# A helical minibinder on the surface of NusG

## The covered surface

The binder covers a largely hydrophobic patch of the transcription termination/antitermination protein NusG, formed by strands, loops and one side of a helix, with charged residues at its rim. All structures and binding outcomes here are computed, and none has been checked by experiment.

Target sequence: MTKQWYVVHTYSGFEDKVKISIEDNARRRGFSDKIAQILIPSEKVVELKSGKKKETTKKFYPGYILIEMELDDETWHLVSSTPRVSGFVGGDKPAPLQQEEIDVIVQQIEEGPAIQVKTHFDRGDSVRIIDGAFANFNGFVDEIDEDHDKLRVMVTIFGRQTPVELNFLQVEKT

Starting binder, 63 residues: SPLERAIRRRFLRRKRRLRREFRRALRRNGGELPASEYRRFFFMYLILLAFYRAQMQAAKEAQ

Computed backbone of the complex, before any changes:
């Protein structure tokens, strides 16, 4: 009676609708105790538009969802018969994912917004800080860590330069 | 068994293709990718692995 994580293939673009349908059917049929989390492989992306943060959700692998559930004939059928579900990965006897494998994906889904990389920064670029303790100060880009969407900015504070680590969202080019 | 070997061969073929796509993406991006792209490739690998494990289990039960 242990819940495990399974991969379910859906029609691309219908992941959210499938999630809602499964949750509703589980409630109606009294299977809510057997179906826990339904996760869509996605990440939140924050865009800067005229200095305003805009949060969107981007699916990084459409057509698949992750379900934490007890797998038996009834729950298998509930999920498999849901409109726009192609089926479990593995068919009628799917293999669960290991917890270590899931932890990588679940952690990324549950993390806050990632900095959107639409604005390319180069070393030496002049920037203005728009958020945080150094808001409204000017500086220039000293180092770029694109992997973590971070900049090392040399900020001019009352005529002195100070290195400050900032996210892409905290600055704009001047 | 012949069935198990076929399942393993298909998995290895698709794993190699995925690894080639990953290396190509690295080259296009100067040897580093955004964290989201590493996650995407890892999830693609997990899907292959889920198929492989299910097929292999079914094959072992049939022997």
């Amino acid at each position: 009676m242990t819940k495990q994580w399974y991969v379910v293939h859906t029609y691309s673009g219908f992941e959210d609708k499938v999630k809602i349908s499964i949750e509703d059917n589980a409630r109606r049929r009294g299977f809510s105790d057997k179906i826990a989390q339904i996760l869509i492989p996605s990440e939140k992306v924050v865009e800067l538009k005229s200095g305003k943060k805009k949060e969107t959700t981007k699916k990084f692998y459409p057509g698949y969802i992750l379900i934490e559930m007890e797998l038996d004939d009834e729950t298998w059928h509930l999920v498999s018969s849901t409109p726009r579900v192609s089926g479990f990965v593995g068919g009628d006897k799917p293999a669960p994912l290991q917890q270590e494998e899931i932890d990588v994906i679940v952690q990324q889904i549950e993390e806050g917004p990632a900095i959107q990389v639409k604005t390319h920064f180069d070393r030496g670029d002049s920037v203005r800080i728009i958020d945080g303790a150094f808001a409204n100060f000017n500086g220039f880009v000293d180092e770029i860590d694109e992997d973590h969407d971070k900049l090392r900015v040399m900020v001019t504070i009352f005529g002195r330069q100070t290195p400050v680590e900032l996210n892409f969202l905290q600055v704009e080019k001047t | 068994s012949p069935l198990e070997r076929a399942i393993r061969r298909r998995f290895l073929r698709r794993k190699r293709r995925l690894r080639r796509e990953f290396r190509r993406a690295l080259r296009r991006n100067g040897g580093e990718l955004p964290a989201s792209e590493y996650r995407r490739f890892f999830f693609m690998y997990l899907i292959l692995l889920a198929f492989y494990r299910a097929q292999m289990q079914a094959a072992k039960e049939a022997q």

The binder has two helices joined by a loop. On helix 2, F42, F43, I47 and F51 cover a patch that includes target Y61, Y64, V89 and I105, while R39, R53 and E61 form salt bridges with target E43, E101 and K93, respectively. Each variant changes the binder and is compared with the parent, the best design so far.

## The binding face of helix 2

Under the S36Y+A54D variant, interaction with the target is predicted to be strongly disfavoured. No reliable pose emerges. In the parent, S36 only grazes target E43, but A54 rests on target G90, where a carboxylate may be hard to accommodate. The effects of the two changes cannot be separated.

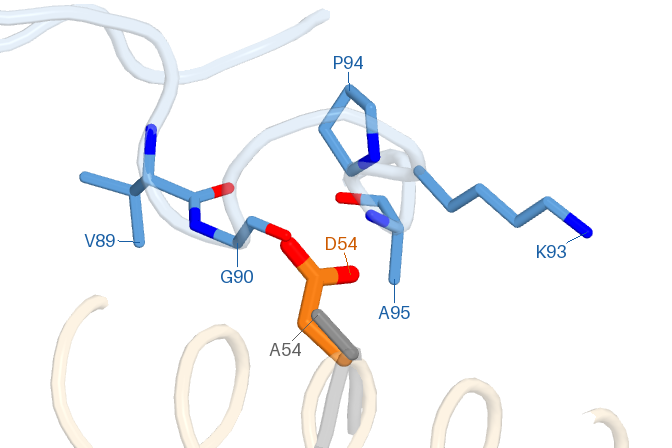
A54D is shown on the parent's pose near target V89, G90 and K93, with the old side chain gray, the new one orange and target residues blue. These views use one predicted model apiece and draw its polar contacts as dashes; the discussion ignores those that don't recur across predictions.

S36T+R40H+F43W+F51L greatly underperforms the parent in prediction and also lacks a dependable pose. Binder F43 sits among target P41, F60, Y61, Y64, L66 and I105, where tryptophan may be too bulky. However, R40 on target F60 and Y61, and F51 on target V89, change too.

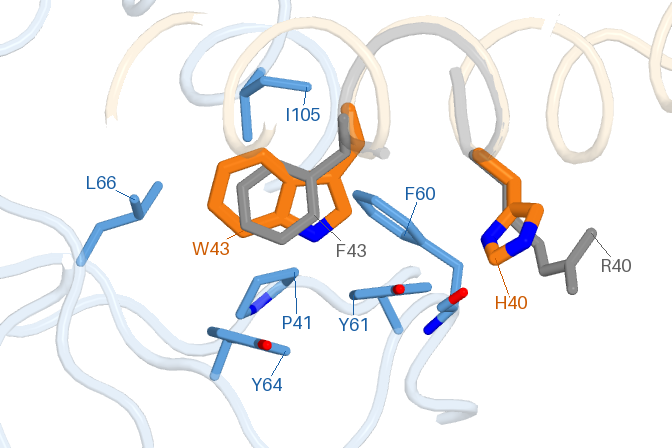
F43W and R40H are shown on the parent's pose near target F60, Y61 and Y64.

A50L appears beneficial to modelled binding and gives a new parent. Alanine reaches only target V89, whereas leucine also meets target V7, A95 and L97, probably filling an underused hydrophobic pocket. The pose shifts: binder L46 gains target I105, while binder R39 loses its hydrogen bond to target Q108.

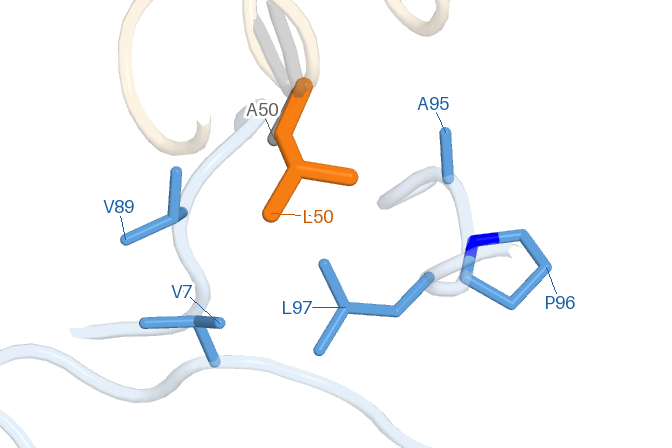
A50L is shown in the new pose with target V7, V89, A95 and L97.

## The loop and the first turns of helix 2

E32N+A35S+R40G+M44E is predicted to improve binding, and all four changes are carried forward. S35 makes a hydrogen bond to target E43 that alanine could not, and N32 brushes target Q116 to T119. G40 largely gives up arginine's contact with target Y61, which E44 touches as methionine did. The new hydrogen bond may help, but it is not tested alone and the pose also shifts.

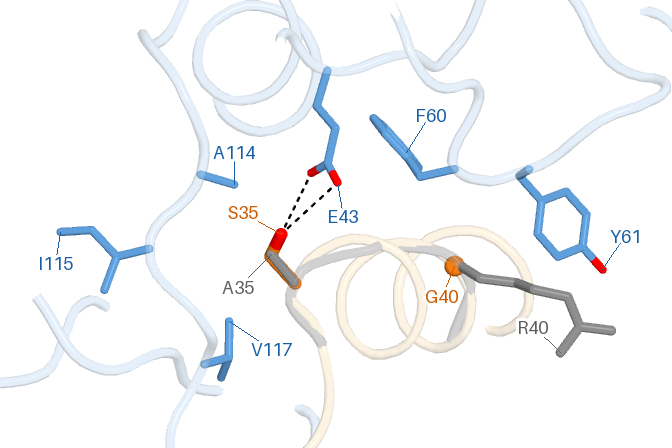
A35S and R40G are shown in the new pose with target E43, F60 and Y61.

Under L33G+E44R, the computed interaction is strongly disfavoured. The binder adopts a different pose, with R44 leaving target Y61 for V7 and the backbone of A95 and P96. L33 had leaned on target T119 and formed a backbone hydrogen bond with target V117, and glycine keeps neither contact. A more flexible loop could contribute.

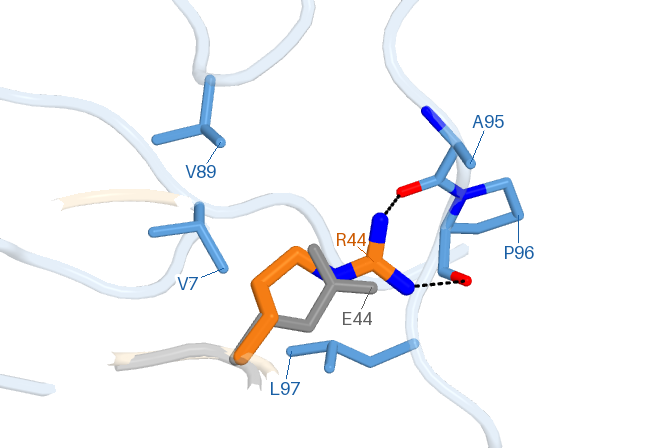
E44R is shown in the new pose with target V7, A95 and P96.

S36E+L46F falls far below the parent in prediction, with no trustworthy placement. In the parent, S36 hydrogen-bonds to target K58 and L46 lies against target E101 and I105. A rigid ring may fit poorly at 46, and glutamate at 36 may be repelled by target E43.

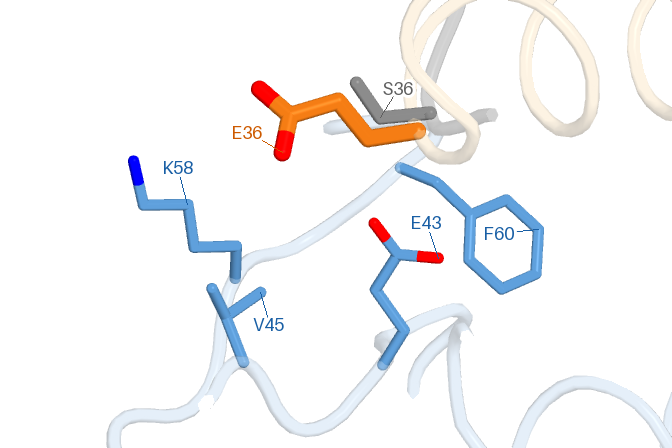
S36E is shown with target E43, K58 and F60.

## Helix 1 and the neighbouring face of helix 2

R19L+S36K+F42T+L46N appears severely detrimental to modelled binding. In a different pose, L19 trades a salt bridge with target D149 for contact with target I130 and L169, and K36 moves from target K58 to P113. T42 and N46 all but abandon target V104 and I105, probably because small or polar side chains cover these hydrophobic residues poorly.

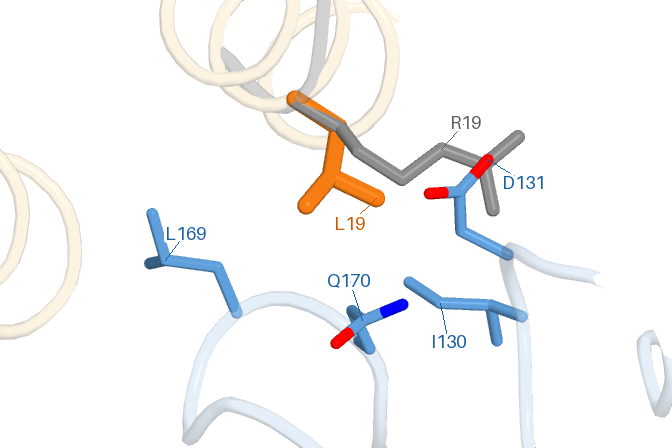
R19L is shown in the new pose with target I130 and L169.

R19K is predicted to leave binding about the same, so the parent stands. Lysine keeps the charge but loses the salt bridge to target D149 and finds no other steady partner, suggesting that this bridge contributes little.

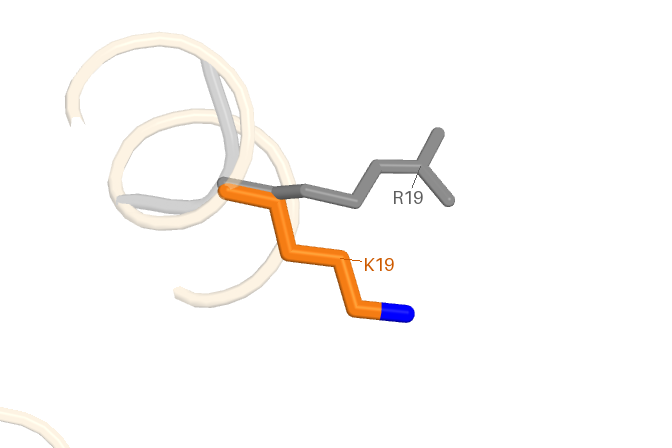
R19K is shown in the new pose, with no target residue close enough to draw.

Under R19A+Y38F+F51V+E61R, the predicted interaction is heavily disfavoured and the pose is unresolved. Y38F removes the hydroxyl from a residue that hydrogen-bonds to the backbone of target V171, and F51V shrinks the side chain over target V89 and G90. E61R replaces the salt bridge to target K93 with a potential repulsion. Any of these could matter.

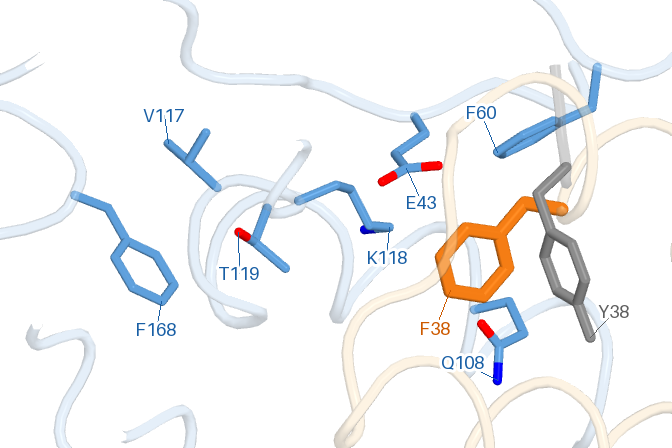
Y38F is shown with target V117, K118 and T119.

## The aromatic pocket and its outskirts

G31S+F43I performs far worse than the parent in the model, which cannot place it confidently. G31 had made a backbone hydrogen bond to target T119. Isoleucine branches close to the backbone and may not follow F43 into the pocket lined by target Y61, Y64 and L66.

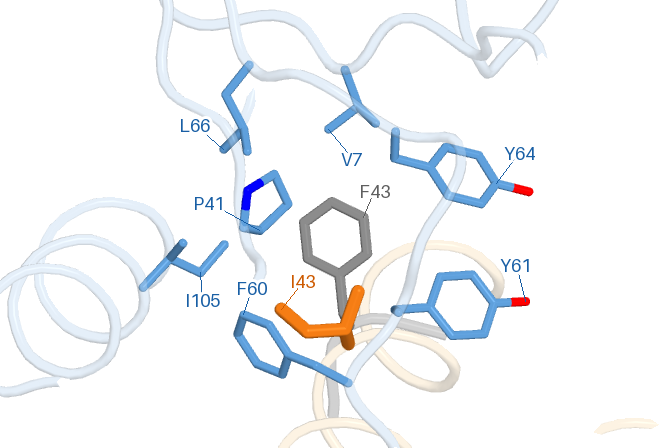
F43I is shown with target P41, Y61, Y64 and L66.

E44K+F51L appears inconsequential for predicted binding and is not kept. Despite a shifted pose, K44 still touches target Y61, and L51 retains target V89 while losing G90. Positive charge at 44 is thus tolerated here, which casts more suspicion on L33G in the earlier L33G+E44R variant.

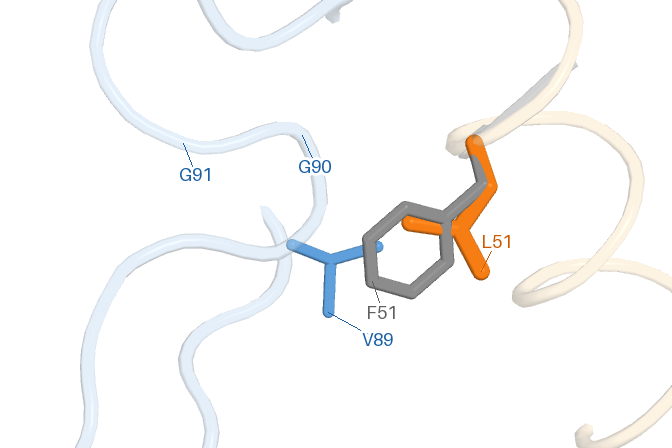
F51L is shown with target V89, G90 and G91.

G31N has little effect on computed binding, and glycine stays. The backbone hydrogen bond to target T119 disappears, while binder R39 gains packing against target E43. That hydrogen bond seems dispensable, which points tentatively to F43I as the problem in G31S+F43I.

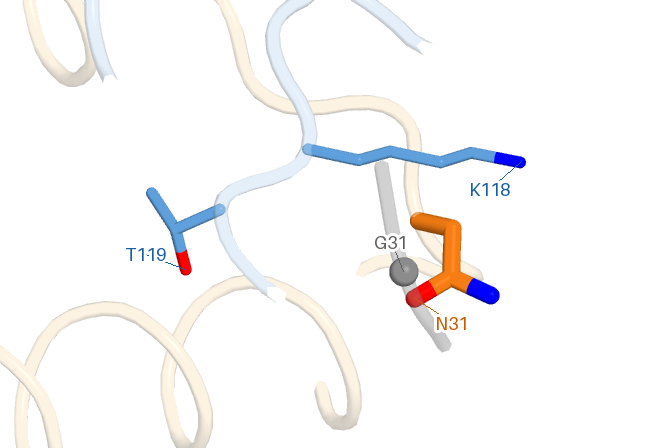
G31N is shown with target K118 and T119.

Under F43M+F51E, the predicted interaction is favoured, and this variant becomes the parent. M43 keeps target P41, Y61 and I105 and gains F60, but gives up V7, Y64 and L66. E51 retains target V89 without G90, and binder I47 now reaches V89 too. Flexible methionine may let the helix settle better, although neither change is isolated and the contacts alone do not explain the gain.

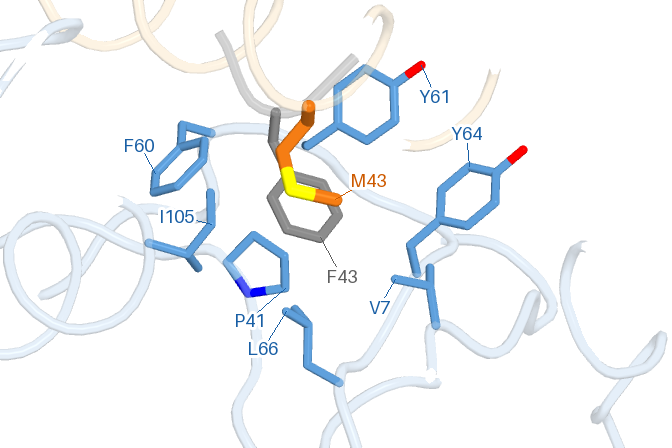
F43M is shown with target P41, F60, Y61 and I105.

## The flanks of the interface

R39N+F42Y performs like the parent in prediction and is not adopted. N39 replaces the salt bridge to target E43 with hydrogen bonds to target E43 and Q108. Y42 stays on target V104 and I105 and adds a hydrogen bond to the backbone of target E101, while binder L46 loses target I105. Gains and losses may cancel.

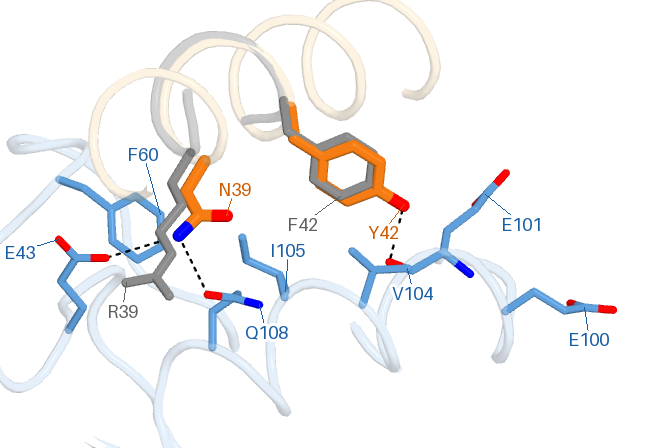
R39N and F42Y are shown with target E43, E101, V104, I105 and Q108.

S36L appears neutral for modelled binding, leaving the parent in place. Serine scarcely meets target E43 and F60, whereas leucine lies against both and target K58 in a shifted pose. Extra hydrophobic contact seems to earn little on this charged rim.

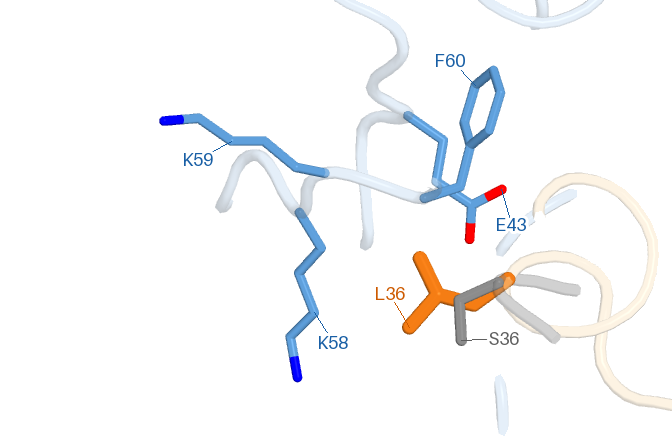
S36L is shown with target E43, K58 and F60.

F41L+L49P+L50I+R53Q is predicted to impair binding greatly. The pose shifts, and I50 keeps only target V89 from the pocket that leucine filled. Q53 loses the salt bridge to target E101 and contact with target A95 and Q98. Positions 41 and 49 have little or no target contact, but proline at 49 could distort helix 2, so several causes are plausible.

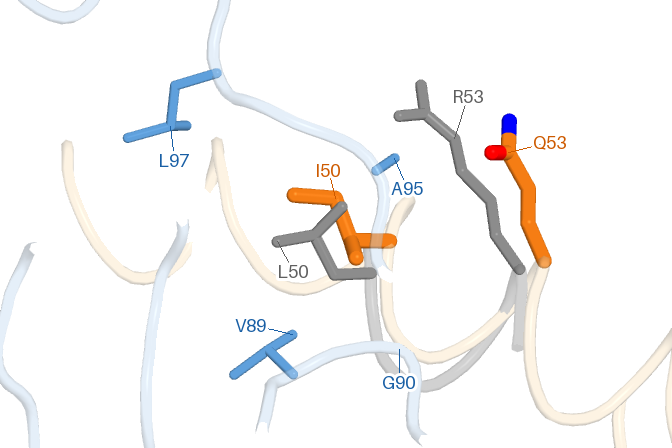
L50I and R53Q are shown in the new pose with target V89, A95 and L97.

Under P2A+R19M+S36L+R39N, the computed interaction is essentially unaffected, and the parent is retained. Position 2 remains off the interface, while L36 and N39 largely repeat their earlier contacts. M19 loses arginine's contacts with target F158 and R160, though relief of the like-charge approach to R160 may compensate.

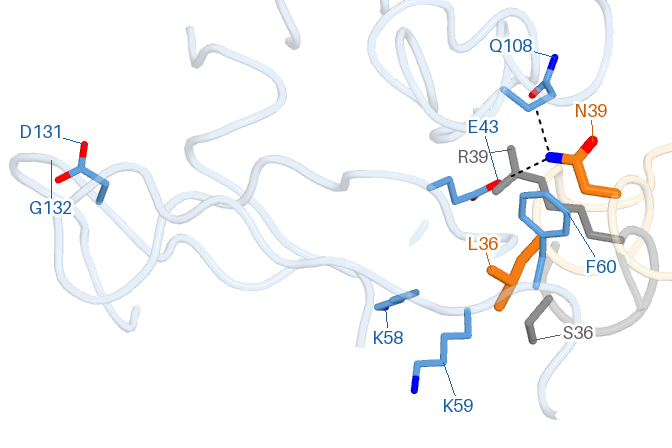
R39N and S36L are shown with target E43, K58, F60 and Q108.

A58R roughly matches the parent in prediction and is not kept. Alanine has no steady target contact, whereas arginine hydrogen-bonds to the backbone of target G90. Such a peripheral bond probably gains little over one to water.

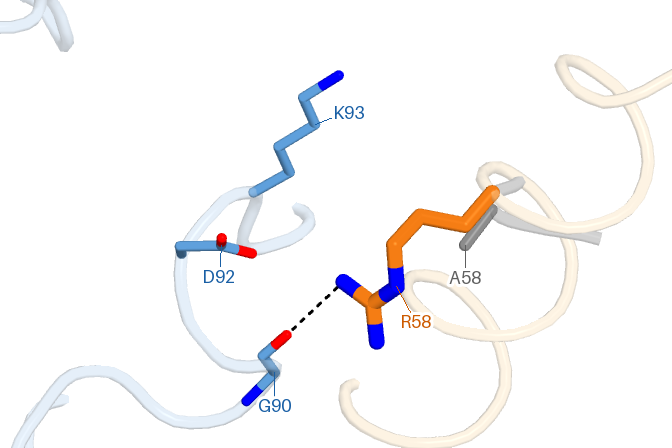
A58R is shown with target G90, D92 and K93.

## The assembled interface

The best design carries E32N+A35S+R40G+F43M+M44E+A50L+F51E. It is predicted to bind far better than the starting design, with a confidently modelled interface.

Final binder: SPLERAIRRRFLRRKRRLRREFRRALRRNGGNLPSSEYRGFFMEYLILLLEYRAQMQAAKEAQ

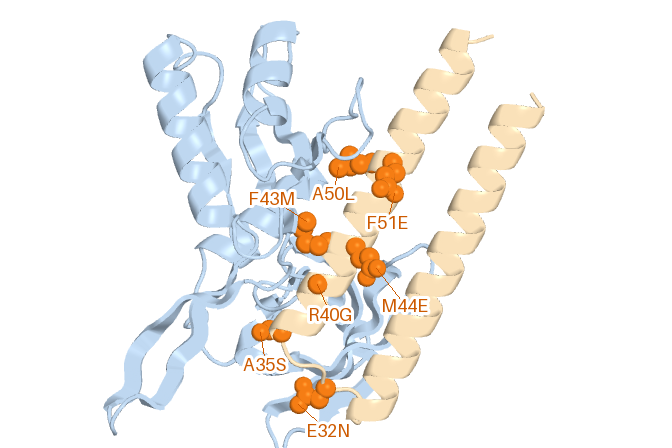
The final complex shows the target in pale blue and the binder in pale orange, with side chains that differ from the start as orange spheres.

## What NusG wants from a binder

The predictions favour a continuous hydrophobic stripe on helix 2. The clearest preference is leucine at binder position 50, reaching target V7, V89, A95 and L97. The stripe continues with an aromatic residue at 42 and leucine at 46 over target I105, methionine at 43 against target P41, F60 and Y61, and isoleucine at 47 on target Y61, Y64 and V89.

Around it, the favoured design pairs binder S35 and R39 with target E43, binder R53 with target E101, and binder E61 with target K93. Binder L18, F22 and Y45 add contacts with target F158 or T162 but were never varied. Positions 19, 31, 36, 39, 44, 51 and 58 each tolerate alternatives, and extra rim contacts alone bring little predicted benefit.

The predictions argue against tryptophan or isoleucine at 43, small polar residues at 42 and 46, phenylalanine at 46, glycine at 33, proline within helix 2, aspartate at 54, and losing the salt bridges at 53 and 61. These cautions are provisional, since each comes from a variant with several changes.